# Side-chain requirements of an antibody interface with a DUF86 protein

A helical surface rich in charged and polar side chains poses a chemical problem: a binder must compensate for the water it displaces, with little exposed hydrocarbon to help. Such is the site on the DUF86 domain-containing protein from Moorena, approached here with an antibody Fv. All structures and binding outcomes below come from computation, and none has been measured.

Target sequence: MPNRRNAVQTDIETLISIYQNLSKLEKYLRKSHVDQTVIDDIESAKNSVNHALDILHNYSDAIANIYQAPPPRSETF

Starting design: VH: QVQLVQSGAEVKKPGASVKVSCKASGYYFLIYYIHWVRQAPGQGLEWMGEIEPFTELTNYNEKFKSRVTMTRDTSTSTVYMELSSLRSEDTAVYYCARTFLGDSLDLWGQGTTVTVSS VL: DIQMTQSPSSLSASVGDRVTITCRASQGSRYGVAWYQQKPGKAPKLLIYSNSKLQTGVPSRFSGSGSGTDFTFTISSLQPEDIATYYCQQKYGSLITFGQGTKLEIK

The prefixes H: and L: mark the binder's heavy and light chains, and unprefixed residues belong to the target. Numbering is sequential along each chain. Each variant is made from, and compared with, the incumbent, the best design so far.

## 1. H:T58K, H:L101H and L:R30W

This variant should, by prediction, bind less tightly than the starting design. L:R30 forms a salt bridge with D41 and a hydrogen bond to the D40 backbone, whereas tryptophan makes no lasting contact. H:K58 also loses the backbone hydrogen bond to R30. A new bond from H:H101 to H51 apparently cannot compensate.

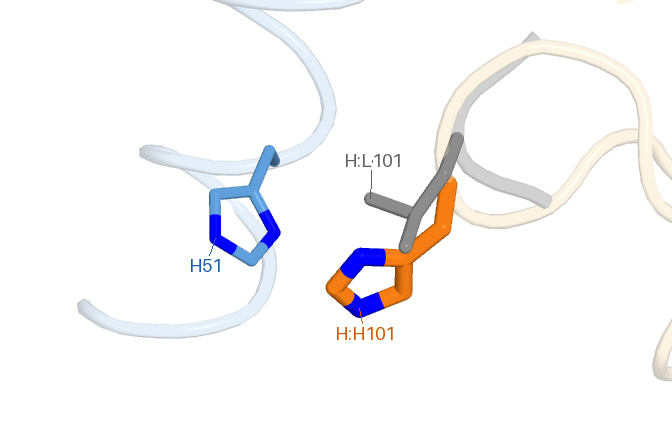
H:L101H beside H51, with the old side chain gray, the new one orange and target residues blue. Only one of the repeated predictions is pictured each time, with dashes for its possible hydrogen bonds; the discussion ignores those that don't recur across predictions.

## 2. H:D103Q, L:R30Y and L:Y31F

Consider these edits, which together improve predicted binding. In CDR-H3, H:Q103 hydrogen-bonds to N47 through backbone and side chain, where aspartate had no stable partner. L:Y30 trades the salt bridge for a hydrogen bond to D41 and lies against D40, D41 and S44, while L:F31 covers D40, E43 and S44. H:R98 gains a salt bridge with D54, although H:Y33 loses its bonds to E43 and K46. Broader coverage plausibly explains the gain, and all three edits enter the incumbent.

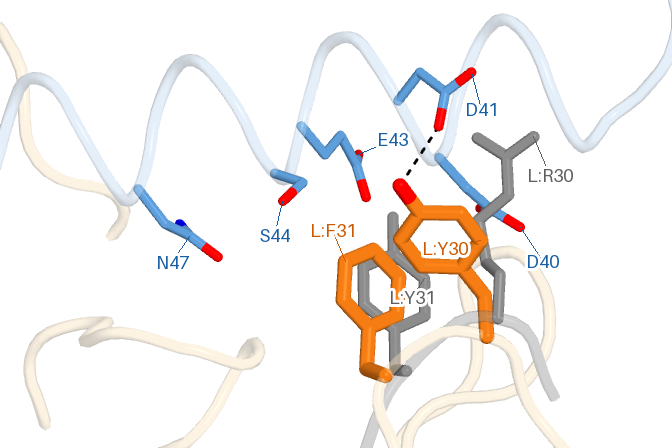
L:R30Y and L:Y31F near D40, D41, E43 and S44, with the old binder laid onto the new pose.

## 3. H:Y28W, H:I31L and H:T55Q

In this variant, predicted recognition is far poorer, and no reliable pose emerges. In the incumbent, H:Y28 and H:I31 of CDR-H1 cover a relatively nonpolar patch including I12, I16, Y19 and L53, while H:T55 is peripheral. A larger ring or different branching may fit badly, but the effects cannot be separated.

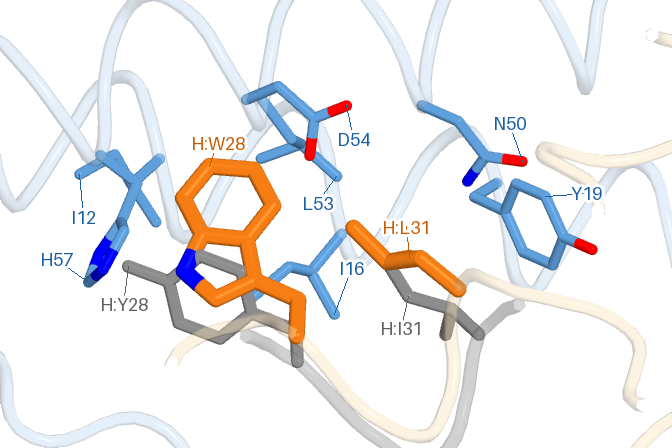
H:Y28W and H:I31L laid onto the earlier pose near I12, I16, Y19 and H57.

## 4. H:E52F, L:F31H and L:S94E

This combination is strongly unfavorable for predicted binding and leaves the pose uncertain. H:E52 in CDR-H2 hydrogen-bonds to Y19 and S23 and pairs with K46, none of which phenylalanine can reproduce. The other edits alter the ring over D40, E43 and S44 and the serine bonded to R30, so either could also contribute.

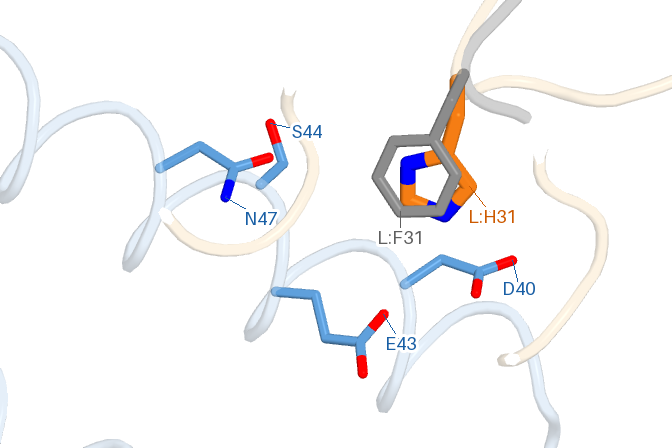
L:F31H laid onto the earlier pose near D40, E43 and S44.

## 5. H:Y32P, H:T55K and L:Y30S

The prediction for these edits reads: probably a much worse binder, with no dependable pose. H:Y32 ordinarily hydrogen-bonds to D54 and the N50 backbone. Proline removes that phenol and constrains the loop, a plausible cause, though L:S30 also gives up the ring beside D41 and H:K55 adds charge near K27.

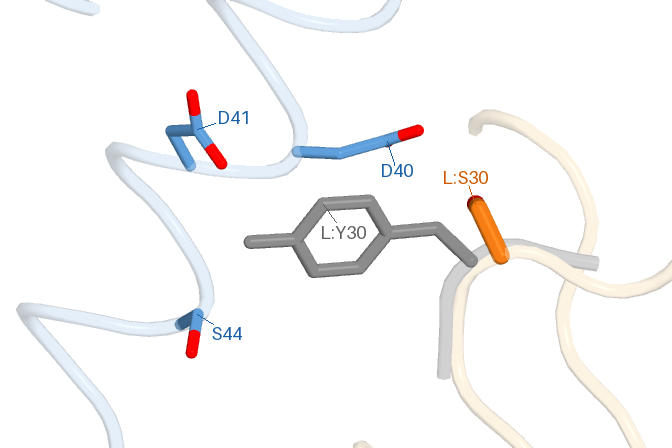
L:Y30S laid onto the earlier pose near D40, D41 and S44.

## 6. H:I31V and L:Y30P

With these edits installed, the design is expected to prove an equivalent binder. H:V31 loses contact with I16 and L53 but keeps the backbone hydrogen bonds to Y19 and N50, which may matter more. L:P30 rests only on D40, so the tyrosine's bond to D41 appears dispensable here. The incumbent stays.

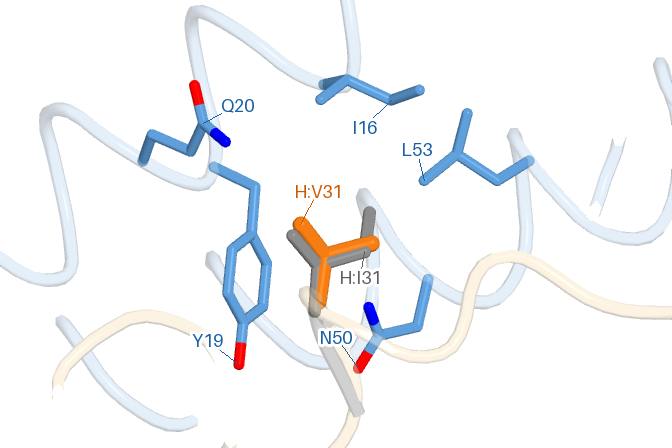
H:I31V among I16, Y19, N50 and L53.

## 7. H:Y27R, H:L30D and H:Y33N

This variant should bind about as well as the incumbent in the model. H:R27 reaches H57 and forms a salt bridge with D61, where tyrosine had no persistent contact. Meanwhile H:D30 loses the leucine's contact with T76, and H:33 remains marginal. Gains and losses may cancel, and the edits are not kept.

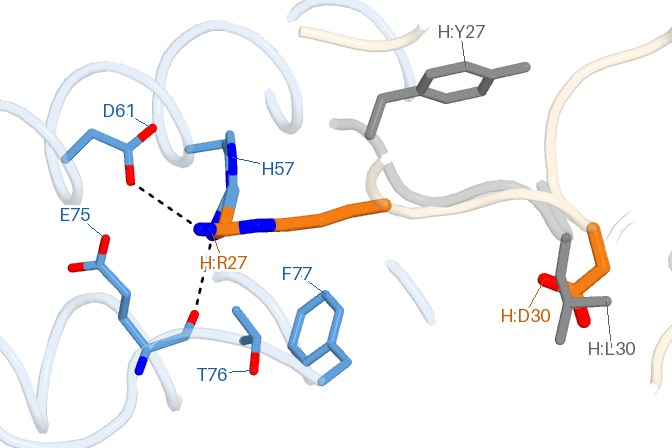
H:Y27R and H:L30D near H57, D61 and T76.

## 8. H:Y27S, H:Y28R and L:Y30A

Consider this set, which weakens predicted binding. H:R28 pairs with D54 and bonds to H57, but abandons I12 and I16. The pose shifts, H:Y32 loses some of its hold on N50 and D54, and L:A30 only grazes D40. The new salt bridge seems a poor exchange for nonpolar coverage.

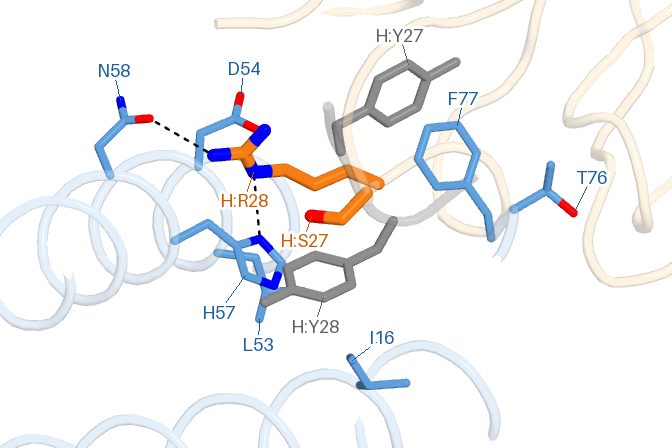
H:Y28R and H:Y27S near I16, D54 and H57.

## 9. H:Y27V and H:Y28S

In this variant, modelled recognition is poorer. Neither tyrosine nor valine at H:27 engages the target steadily, whereas H:S28 forfeits all the ring's contacts, including I12, I16 and H57. H:Y32 loosens again and the H:R98 salt bridge disappears, suggesting that H:Y28 helps seat its neighbours.

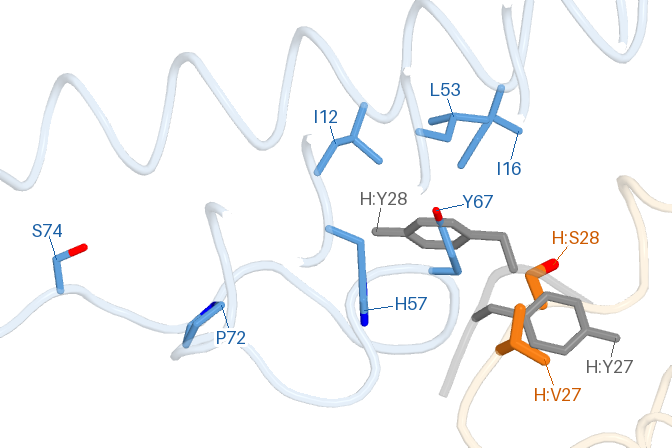
H:Y28S and H:Y27V near I12, I16 and H57.

## 10. H:G26L and L:F31G

This pair is highly unfavorable for computed binding, and the complex cannot be placed with confidence. H:G26 bonds to H57 through its backbone, perhaps in a conformation that leucine resists. L:G31 removes the ring covering D40, E43 and S44. Either change could be responsible.

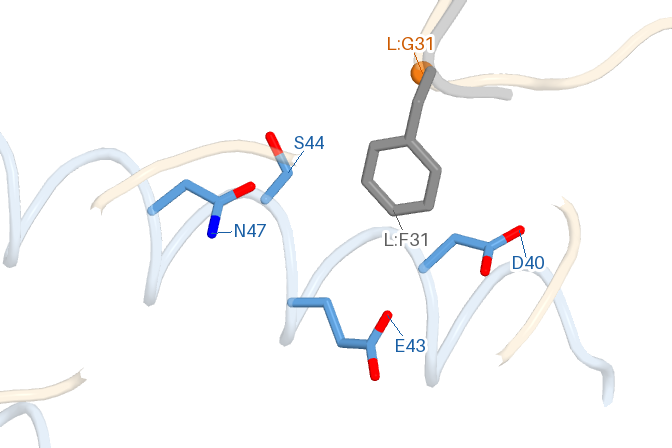
L:F31G laid onto the earlier pose near D40, E43 and S44.

## 11. H:I31V and H:T99V

These edits are assessed computationally as probably giving a better binder. H:V31 again preserves the backbone bonds to Y19 and N50. H:V99 replaces a hydroxyl with a methyl group and only brushes N47 and N50. The contacts do not explain the gain, and neither edit is tested alone. Both pass into the new incumbent.

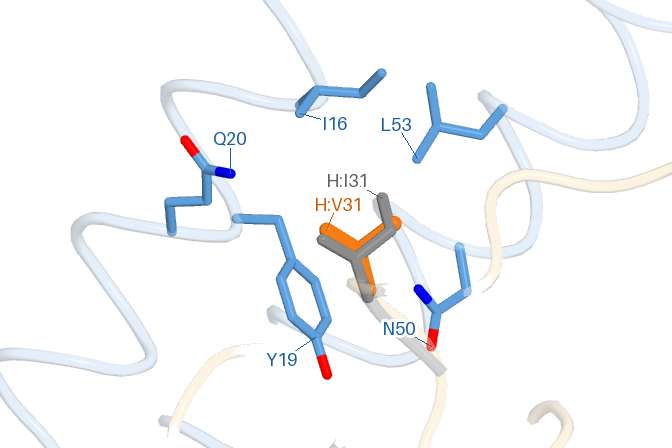
H:I31V beside I16, Y19 and N50.

## 12. H:T55S, H:F100Y and L:L95S

With these edits installed, the design is predicted to be an inferior binder. H:F100 rests on H51, while tyrosine also reaches N50 and hydrogen-bonds to N47 and D54. However, H:Y32 no longer lies against D54, so the two phenols may compete. Neither serine makes substantial contact.

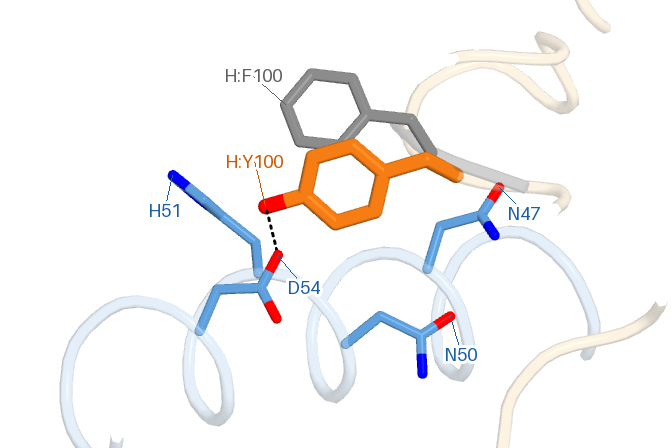
H:F100Y among N47, N50, H51 and D54.

## 13. H:F100S and H:L101H

This variant should bind less tightly, according to the model. H:S100 gains a backbone bond to N47 but releases H51, and H:H101 scarcely reaches N47 or H51, both of which leucine covers. The helix here seems to prefer nonpolar cover from CDR-H3.

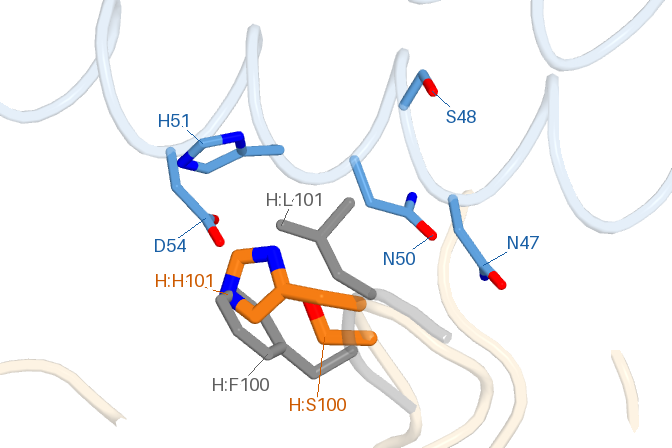
H:F100S and H:L101H near N47 and H51.

## 14. H:T55S and L:L95S

Consider these two edits, which leave predicted binding essentially unchanged. H:55 skims S23 with either side chain, and L:95 stays out of steady contact. They are not retained, but their neutrality points to H:F100Y as the liability in variant 12, despite its additional bonds.

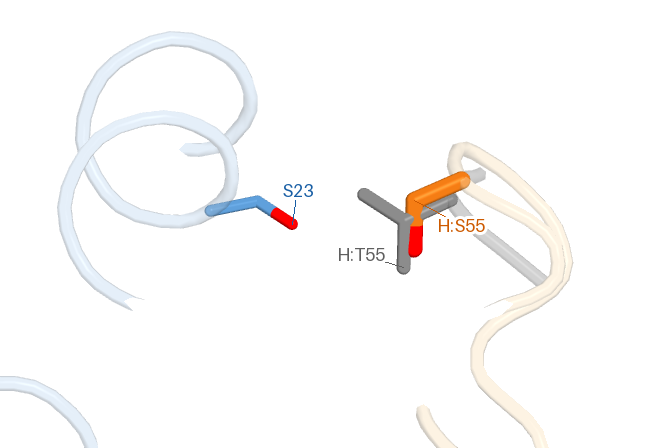
H:T55S beside S23.

## 15. H:G26I and H:L101D

In this variant, predicted recognition is much poorer. H:I26 loses the backbone bond to H57, and H:Y28 and H:Y32 also shed contacts. H:D101 puts a carboxylate where leucine covered N47 and H51, probably at a cost in desolvation. The damage cannot be apportioned between them.

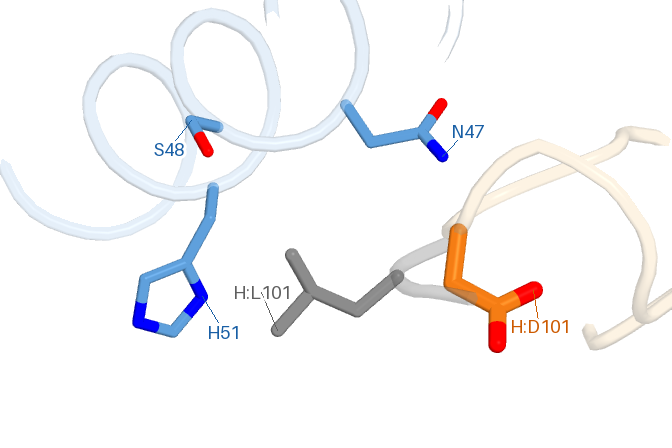
H:L101D near N47, S48 and H51.

## 16. H:Y28D and L:Y30K

This pair is unfavorable for modelled binding. H:D28 still touches I16 and bonds to H57, but loses I12 and sets a charge against hydrocarbon. L:K30 forms no salt bridge, despite the nearby acids. Since proline was tolerated at L:30, the heavy-chain edit is the likelier cause.

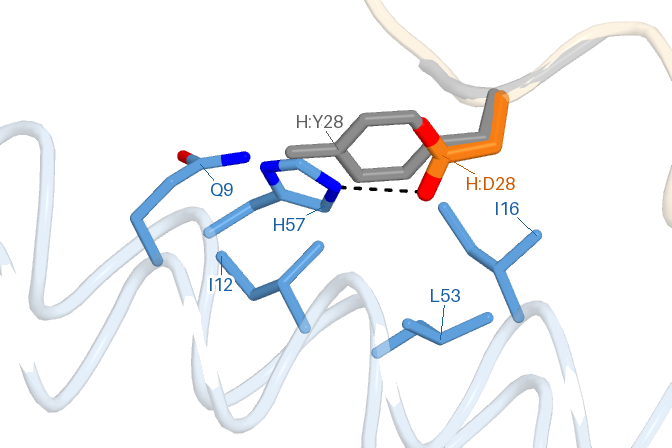
H:Y28D near I12, I16 and H57.

## 17. H:Y32F and H:V99L

The computed verdict on these edits is a far worse binder. Without the hydroxyl, H:F32 still lies against N50 but loses both hydrogen bonds, and the H:R98 salt bridge with D54 also breaks. The hydroxyl therefore looks important, although the larger H:L99, which makes no stable target contact, may disturb CDR-H3.

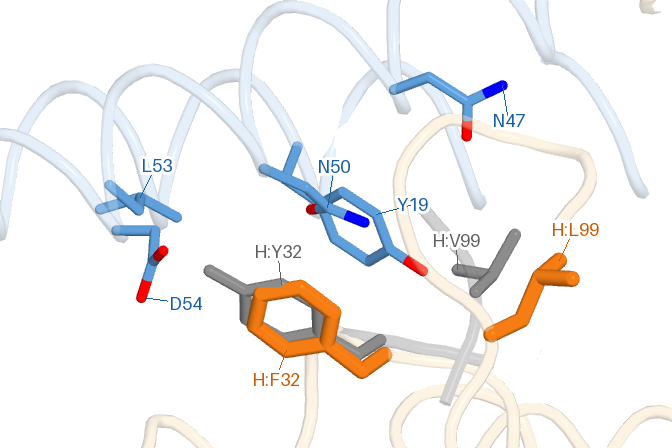
H:Y32F and H:V99L near N47, N50 and D54.

## 18. H:Y28S and H:F54L

With these edits installed, the design is expected to prove a markedly inferior binder. H:S28 again vacates the isoleucine patch. H:F54 spans Q20, S23 and K24, whereas leucine retreats to Y19 and Q20. The decline exceeds that of variant 9, suggesting a contribution from this second ring, although the backgrounds differ.

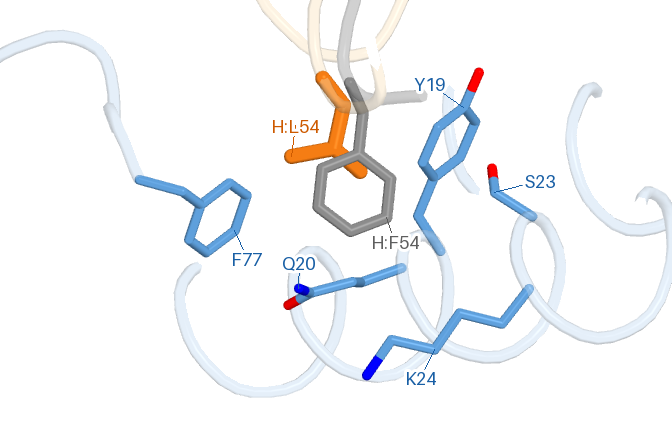
H:F54L near Y19, Q20, S23 and K24.

## What the target asks of a binder

The best design is variant 11, which carries H:I31V, H:T99V, H:D103Q, L:R30Y and L:Y31F. It is predicted to bind better than the starting design, through a confidently modelled interface.

Final design: VH: QVQLVQSGAEVKKPGASVKVSCKASGYYFLVYYIHWVRQAPGQGLEWMGEIEPFTELTNYNEKFKSRVTMTRDTSTSTVYMELSSLRSEDTAVYYCARVFLGQSLDLWGQGTTVTVSS VL: DIQMTQSPSSLSASVGDRVTITCRASQGSYFGVAWYQQKPGKAPKLLIYSNSKLQTGVPSRFSGSGSGTDFTFTISSLQPEDIATYYCQQKYGSLITFGQGTKLEIK

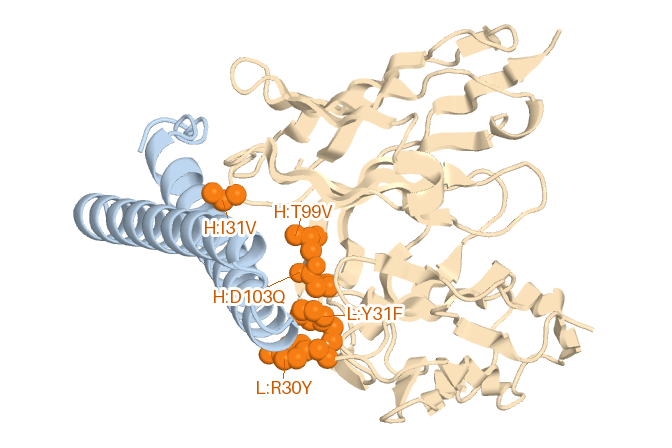
The final complex, with the target pale blue, the binder pale orange and side chains differing from the start as orange spheres.

The predictions favor tyrosine at H:28 over I12, I16 and H57, and tyrosine at H:32 bonded to N50 and D54, beside the H:R98 salt bridge. They favor glycine at H:26 and a compact branched residue at H:31, where the backbone supplies the hydrogen bonds. Around N47 and H51, the preferred arrangement is nonpolar H:F100 and H:L101 with the neutral amide of H:Q103, and valine at H:99. H:E52 meets Y19, S23 and K46, while H:F54 and L:F31 lay rings along the helices. Most of these assignments rest on combined edits and remain inferences.

H:27, H:55, L:30 and L:95 tolerate at least some substitution. The models disfavor bulk at H:26, polar replacements at H:100 and H:101, and sacrificing H:Y28 for a charged contact. Above all, they disfavor changes that loosen H:Y32 from D54, a feature of many of the weaker predicted binders.